A nanobody against bacterial thioredoxin

A tryptophan sits in a surface loop of bacterial thioredoxin, offering a binder its broad aromatic ring. Beside it begins a helix bearing a lysine, a proline and an arginine, and two more loops nearby present backbone for hydrogen bonding. The binder is a 125-residue nanobody. All structures and binding effects here are inferred by computation, not observed in experiments.

Target: MKLTELNDRSLPDFLQKSRTPALVAFTAAWSKPSRAMYPVLEELARQYDSVVEFALVDADSSRNSLNHYGVLSIPTYLYFRNGRVVDRFIGALTKEKLTDRLEQVLQLKK

Starting nanobody: EVQLVESGGGLVQPGGSLRLSCAASGFTSSNAAMAWFRQAPGKEREGVSGIDLDDGDTYYADSVKGRFTISSDNAKNTVYLQMNSLRPEDTAVYYCARFEKIGDSYYLDPSGTYWGKGTLVTVSS

Modelled complex:
Amino acid sequence: MKLTELNDRSLPDFLQKSRTPALVAFTAAWSKPSRAMYPVLEELARQYDSVVEFALVDADSSRNSLNHYGVLSIPTYLYFRNGRVVDRFIGALTKEKLTDRLEQVLQLKK
Amino acid sequence: EVQLVESGGGLVQPGGSLRLSCAASGFTSSNAAMAWFRQAPGKEREGVSGIDLDDGDTYYADSVKGRFTISSDNAKNTVYLQMNSLRPEDTAVYYCARFEKIGDSYYLDPSGTYWGKGTLVTVSS
Repeated sequence: MKLTELNDRSLPDFLQKSRTPALVAFTAAWSKPSRAMYPVLEELARQYDSVVEFALVDADSSRNSLNHYGVLSIPTYLYFRNGRVVDRFIGALTKEKLTDRLEQVLQLKK
Repeated sequence: EVQLVESGGGLVQPGGSLRLSCAASGFTSSNAAMAWFRQAPGKEREGVSGIDLDDGDTYYADSVKGRFTISSDNAKNTVYLQMNSLRPEDTAVYYCARFEKIGDSYYLDPSGTYWGKGTLVTVSS
């Protein structure tokens, strides 16, 4: 399942239209820890389909979004509920740790 | 005190080759990634290739795969971009960038991101 790719223009619209919690990952292709997370995020997007929306923002081409959300490093994950940031994490995480944190932060079933 | 200096740009015919160098000085660690970006006239700057200085992992944009090769010489604090089979659309100013790592993240702000002044590559017959 291919992740939604967003930029400075499309990220606000994505958040305004989202009816579920969302996880937005700020990444860059030159960043090995970012690339390592792509298959993990794709699998989670499949697993949480219709429960959590997932998207990528390319940090190199989305400077306004970086500044607006105070993203100072990559990979960085912003968790949104009702269009507001409710948590963030930094760095590459195992699928297990990202799953545990995702469910805890978004108050999903277990 | 910290500095990135690109060199090796120039005028070359289509099908030709160039080798760019990016010499880094003033840095105390190889805990970083380095990348090449390019900006053609009237276009936004785009990523070309990157390398992790710790383990040598490499990245290439689709438009340059198979034609460009990135490498590093950590003893000399230098990263190279070998550009083969050059095309007119490769014409751009090429910039070297260095992104410093903390843990398993890379800094994006000015305190951990450094850019060279660029070197011009012109591919024209």

Numbering is sequential along each chain, with no antibody scheme. At the start, the nanobody's A33, A35, F37, Y59, F99 and Y106 surround the target's W30, while CDR3 also runs along target residues L72 to I74 and reaches G91 and A92. Substitutions are always in the nanobody, and each variant is made from and compared with the working design, the best so far.

Y107M, in CDR3, is predicted to be helpful. Tyrosine and methionine both only graze the target's L72 and S73, so the contacts do not explain the gain. M107 enters the working design.

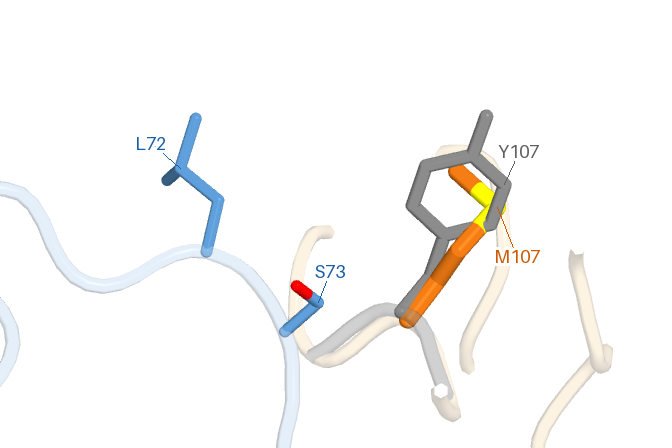
Y107M beside target L72 and S73, with the old side chain gray, the new one orange and target residues blue. Each close-up shows one of several predicted models, with close polar atoms joined by dashes; the text goes by what most predictions agree on, which may be fewer bonds.

F99I/D104L, both in CDR3, is predicted to be very harmful. The variant has no reliable placement on the target. F99 had rested against target W30, and D104 had hydrogen-bonded to the backbone of target A92. An aromatic ring and a polar group go together, so either loss could be responsible.

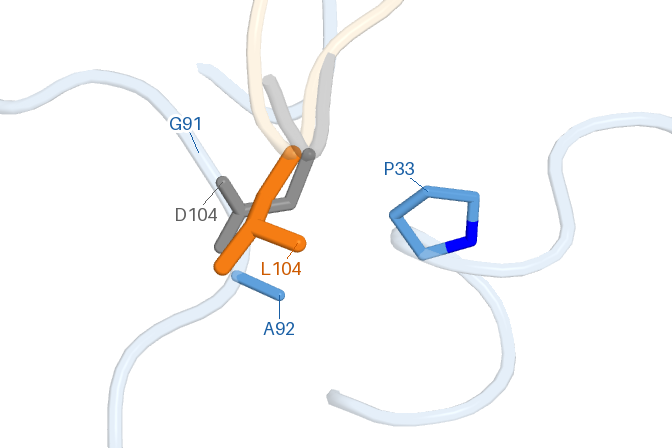
D104L with target P33, G91 and A92.

For D55W/Y59T, in CDR2, the prediction is also very harmful, and no convincing complex emerges. Tryptophan cannot reproduce the salt bridge from D55 to target K32, and threonine is probably too short to cover target A29, W30 and R35 as Y59 did. The two effects cannot be separated.

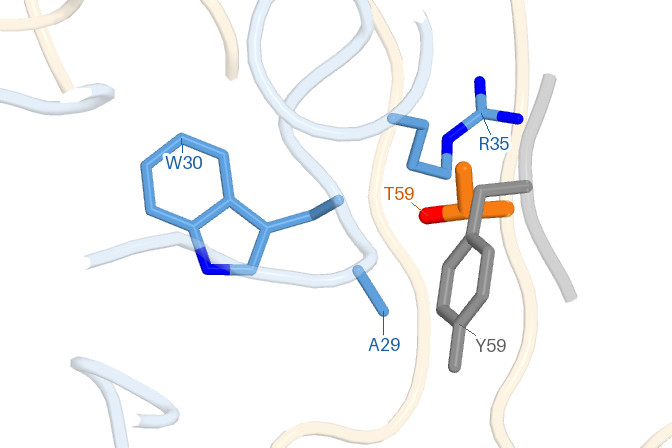
Y59T with target A29, W30 and R35.

Y106R, in CDR3, is predicted to be very harmful by itself, leaving the binding mode uncertain. The tyrosine lay against target W30, S31 and P33 while its backbone bonded to target I74. A flexible, charged arginine likely fills that space poorly, and it brings positive charge near target K32.

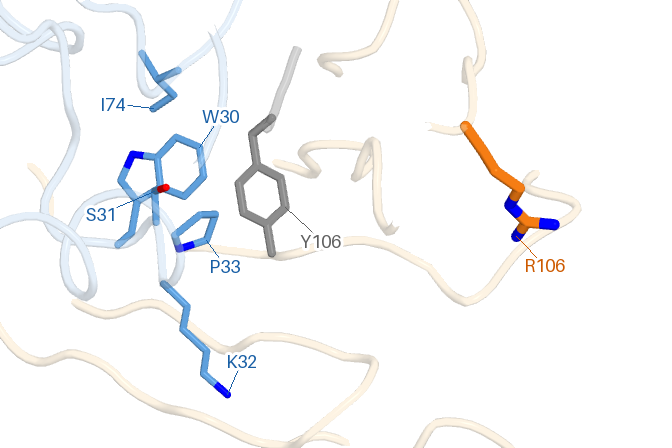
Y106R laid onto the earlier design's pose, with target W30, S31, K32, P33 and I74.

D52E, in CDR2, is predicted to be helpful. The aspartate had no consistent contact, whereas glutamate lies against target K32 and hydrogen-bonds to its backbone. One extra methylene apparently supplies the reach without changing the charge. E52 is carried forward.

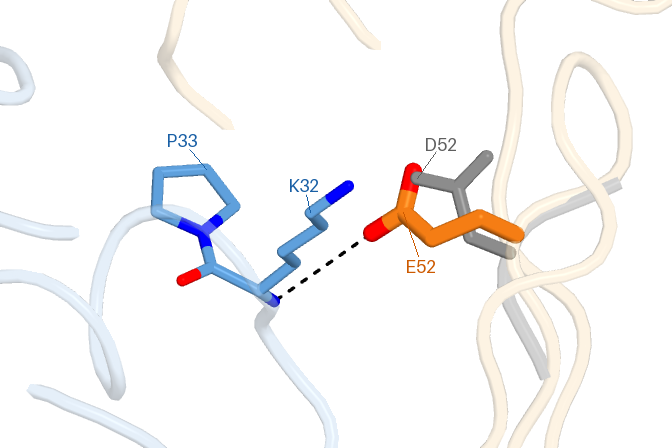
D52E with target K32 and P33.

On its own, F99I is predicted to be very harmful. Isoleucine still touches target W30, but the nanobody's A35 no longer does, and a new contact between M107 and target S73 does not compensate. A branched aliphatic chain seems a poor replacement for a flat ring against the indole. This substitution could account for much of the earlier F99I/D104L result.

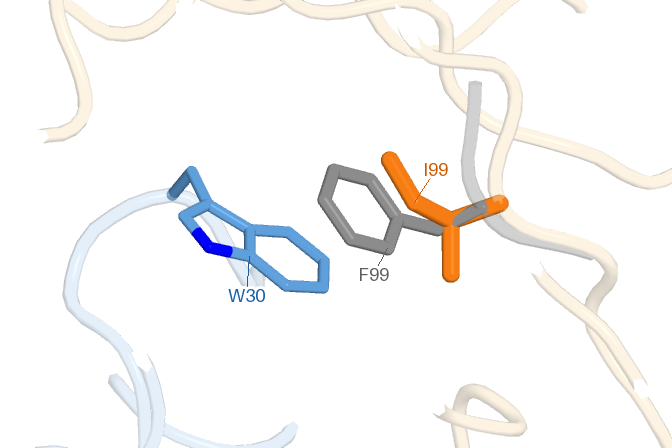
F99I with target W30.

D104T is predicted to be harmless, with no clear gain. Threonine loses the contact with target G91 but keeps both the packing and the hydrogen bond to target A92. This suggests that a small polar group suffices without a negative charge. The working design keeps D104.

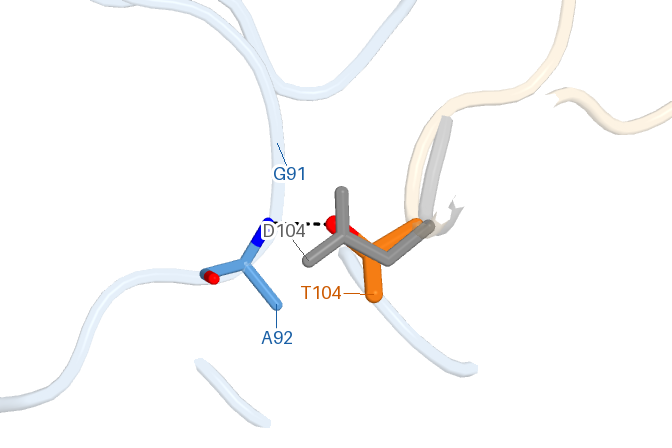
D104T with target G91 and A92.

F99M is predicted to be harmful, though less so than F99I. Methionine reaches target W30, but the nanobody's A33 and A35 both lose touch with it. The flexible chain may adapt better than isoleucine while still failing to seat the tryptophan as phenylalanine does. F99 stays.

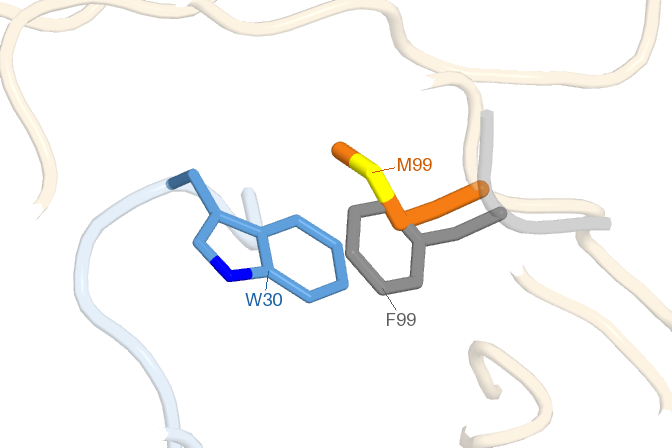
F99M with target W30.

Together, A33I/E100L/D104N is predicted to be helpful. In CDR1, I33 offers target W30 a larger hydrophobic surface than alanine did. N104 keeps the aspartate's contacts with target G91 and A92 and adds a bond between its own backbone and that of A92. Position 100 has no stable contact before or after. Elsewhere, the nanobody's L108 gains contact with W30, A35 loses it, and E52 loses its hydrogen bond. All three substitutions are kept, and none can be credited alone.

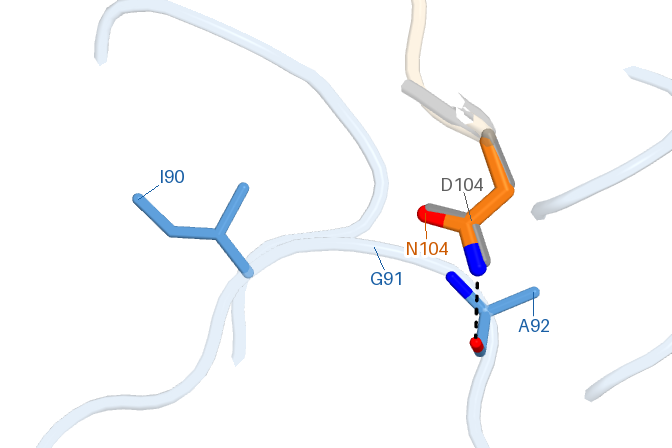
D104N with target I90, G91 and A92.

Y59I/L108G is predicted to be very harmful, and the model finds no dependable docking. L108, in CDR3, had touched target W30, L66, L72, S73 and I74, with a backbone bond to L72. Glycine removes that hydrophobic side chain and may loosen the loop, while Y59I removes another ring from beside W30.

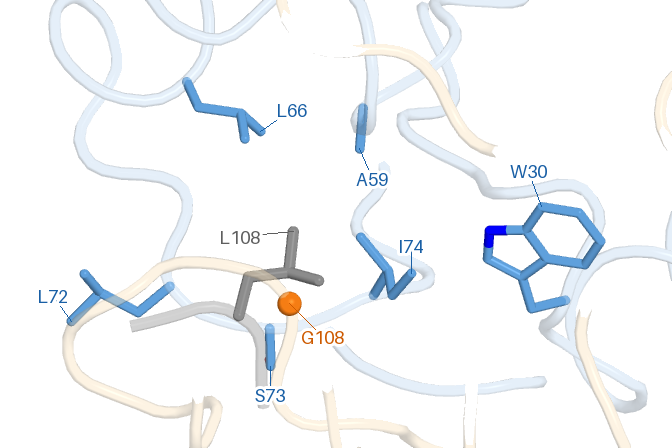
L108G with target W30, A59, L66, L72, S73 and I74.

The prediction for E52W/F99M/Y106Q is likewise very harmful, with no well-defined complex. A bulky tryptophan replaces the glutamate beside target K32, and two rings that met target W30 disappear. F99M was already unfavorable alone, and the shares of the other two are unknown.

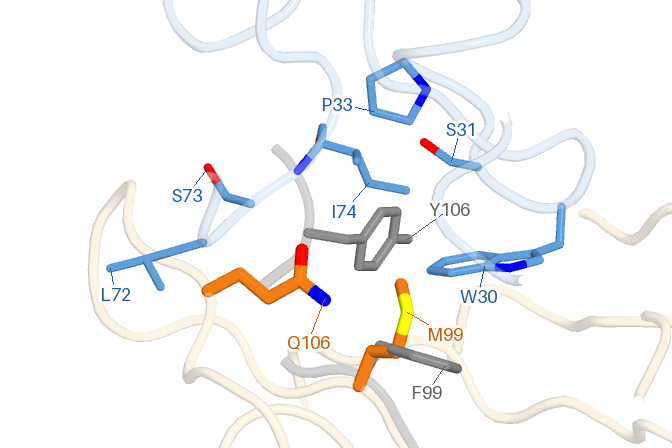
Y106Q and F99M laid onto the earlier design's pose, with target W30, S31, P33, L72, S73 and I74.

Y106N/D109E, both in CDR3, is predicted to be very harmful. N106 still touches target W30 and P33, keeps the backbone bond to target I74 and forms a hydrogen bond to target S31. Position 109 loses its faint contact with target L72, and the salt bridge from the nanobody's D57 to target R35 disappears. A new hydrogen bond may be poor compensation for an aromatic face, although D109E could contribute.

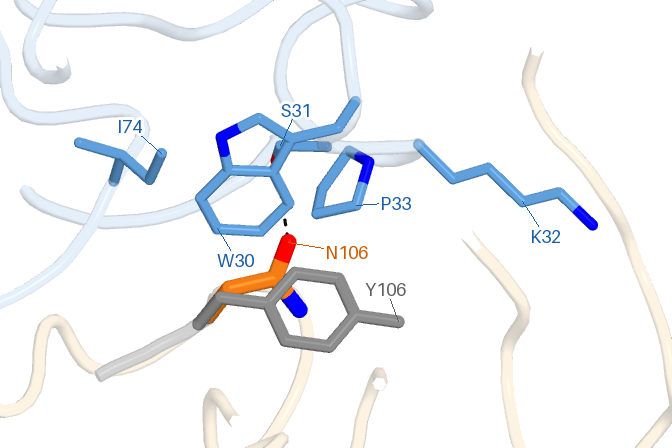
Y106N with target W30, S31, K32, P33 and I74.

Y59F/F99V/Y106F is predicted to be very harmful as well. F106 retains all the tyrosine's contacts and V99 still meets target W30, but F59 loses target R35 and the nanobody's E52 loses target K32. Given F99I, the small branched valine is a plausible cause. Whether either tyrosine needs its hydroxyl remains open.

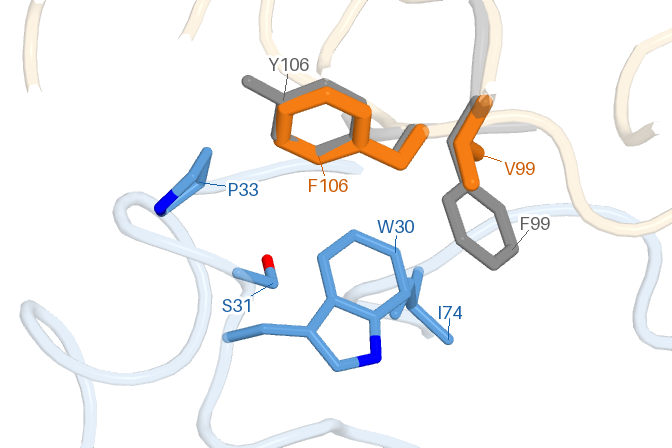
Y106F and F99V with target W30, S31, P33 and I74.

With Y59I/M107S, the predicted effect is very harmful. I59 keeps target W30 and R35 but no longer reaches target A29, and serine brushes target L72 and S73 just as methionine did. Reduced coverage at position 59 is a reasonable explanation, but position 107 has already mattered without any visible change in contacts.

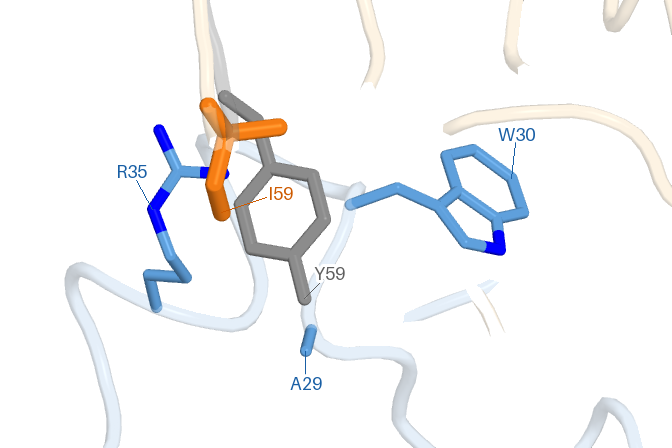
Y59I with target A29, W30 and R35.

K101L/L108I, both in CDR3, is predicted to be helpful. I108 keeps all the leucine's contacts, and its neighbor D109 gains a backbone bond to target L72. Position 101 only skims target P33 with either side chain. Isoleucine may favor the extended backbone needed for this pairing, or removing a positive charge may suit a site containing K32 and R35. Both substitutions join the working design.

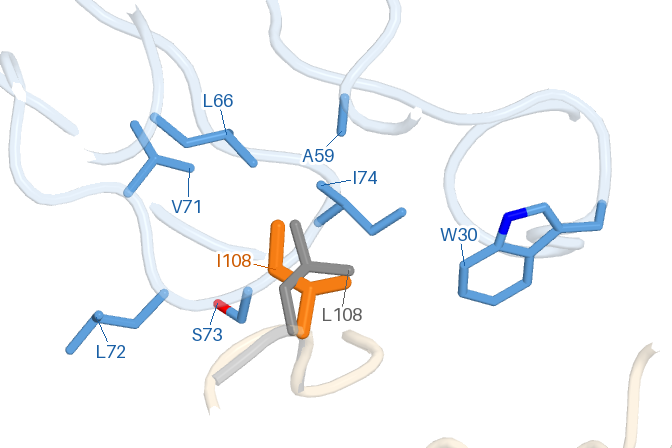
L108I with target W30, A59, L66, V71, L72, S73 and I74.

Y106R, made in this updated background, is again predicted to be very harmful. Without the tyrosine against target W30, S31 and P33, the nanobody has no trustworthy orientation. The gains elsewhere apparently do not make up for this substitution.

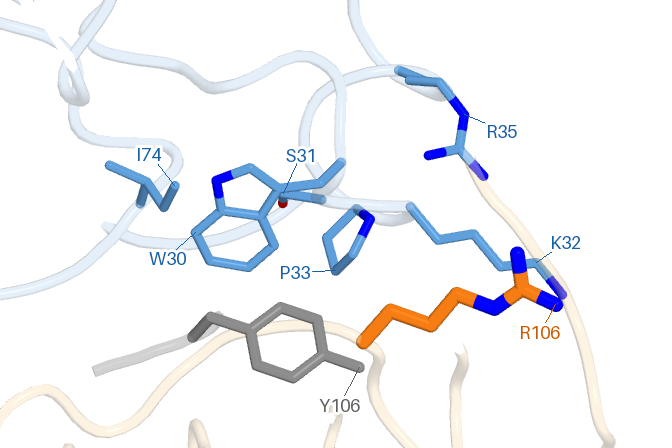
Y106R laid onto the earlier design's pose, with target W30, S31, K32, P33, R35 and I74.

S105Y, in CDR3, is predicted to be harmless but brings no clear benefit. Serine sat loosely beside target S73, I74, P75, I90 and G91, whereas tyrosine settles against S73, I90 and G91. Meanwhile the nanobody's E52 loses target K32, and D57 switches its salt bridge from target R35 to K32. These changes may cancel, and S105 stays.

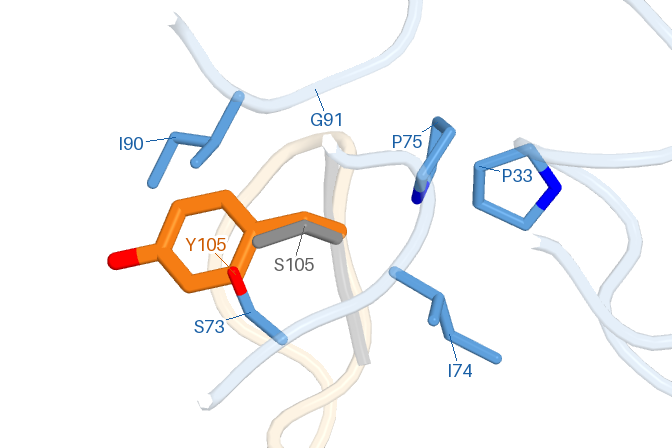
S105Y with target P33, S73, I74, P75, I90 and G91.

The best design overall carries A33I/D52E/E100L/K101L/D104N/Y107M/L108I. It is predicted to bind much better than the starting nanobody, with a confidently modelled interface.

Final nanobody: EVQLVESGGGLVQPGGSLRLSCAASGFTSSNAIMAWFRQAPGKEREGVSGIELDDGDTYYADSVKGRFTISSDNAKNTVYLQMNSLRPEDTAVYYCARFLLIGNSYMIDPSGTYWGKGTLVTVSS

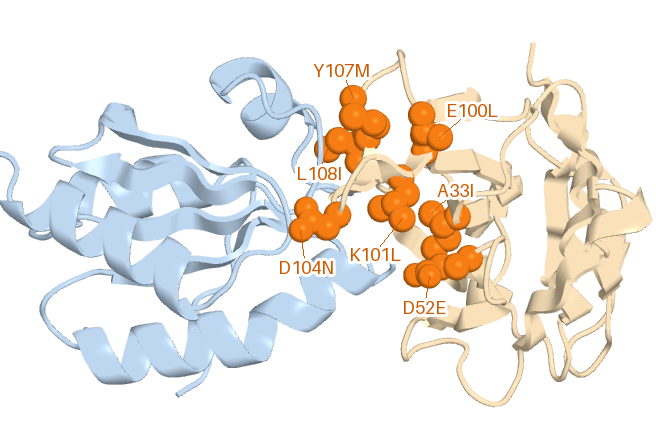
The final complex, with the target pale blue, the nanobody pale orange and side chains that differ from the start as orange spheres.

The predictions favor a hydrophobic, largely aromatic enclosure for the target's W30, formed by the nanobody's I33, F37, Y59, F99, Y106 and I108. Single substitutions make the strongest case for phenylalanine over aliphatic chains at 99 and for tyrosine over arginine at 106. Support for tyrosine at 59 and a substantial aliphatic chain at 108 comes only from combined substitutions.

Around that core, the predictions favor acidic CDR2 residues facing the target's positive charges, with E52 and D55 at K32 and D57 at R35. CDR3 pairs its backbone with target I74 through position 106 and with target L72 through 108 and 109. A small polar side chain at 104 suits the backbone of target A92, methionine is preferred to tyrosine at 107, and 105 accepts either serine or tyrosine. The nanobody's framework R45 remains close to target R63, a possible repulsion that no variant tests. The main changes to avoid are removing rings from around W30 and placing arginine at 106, and an added contact should be weighed against those lost elsewhere.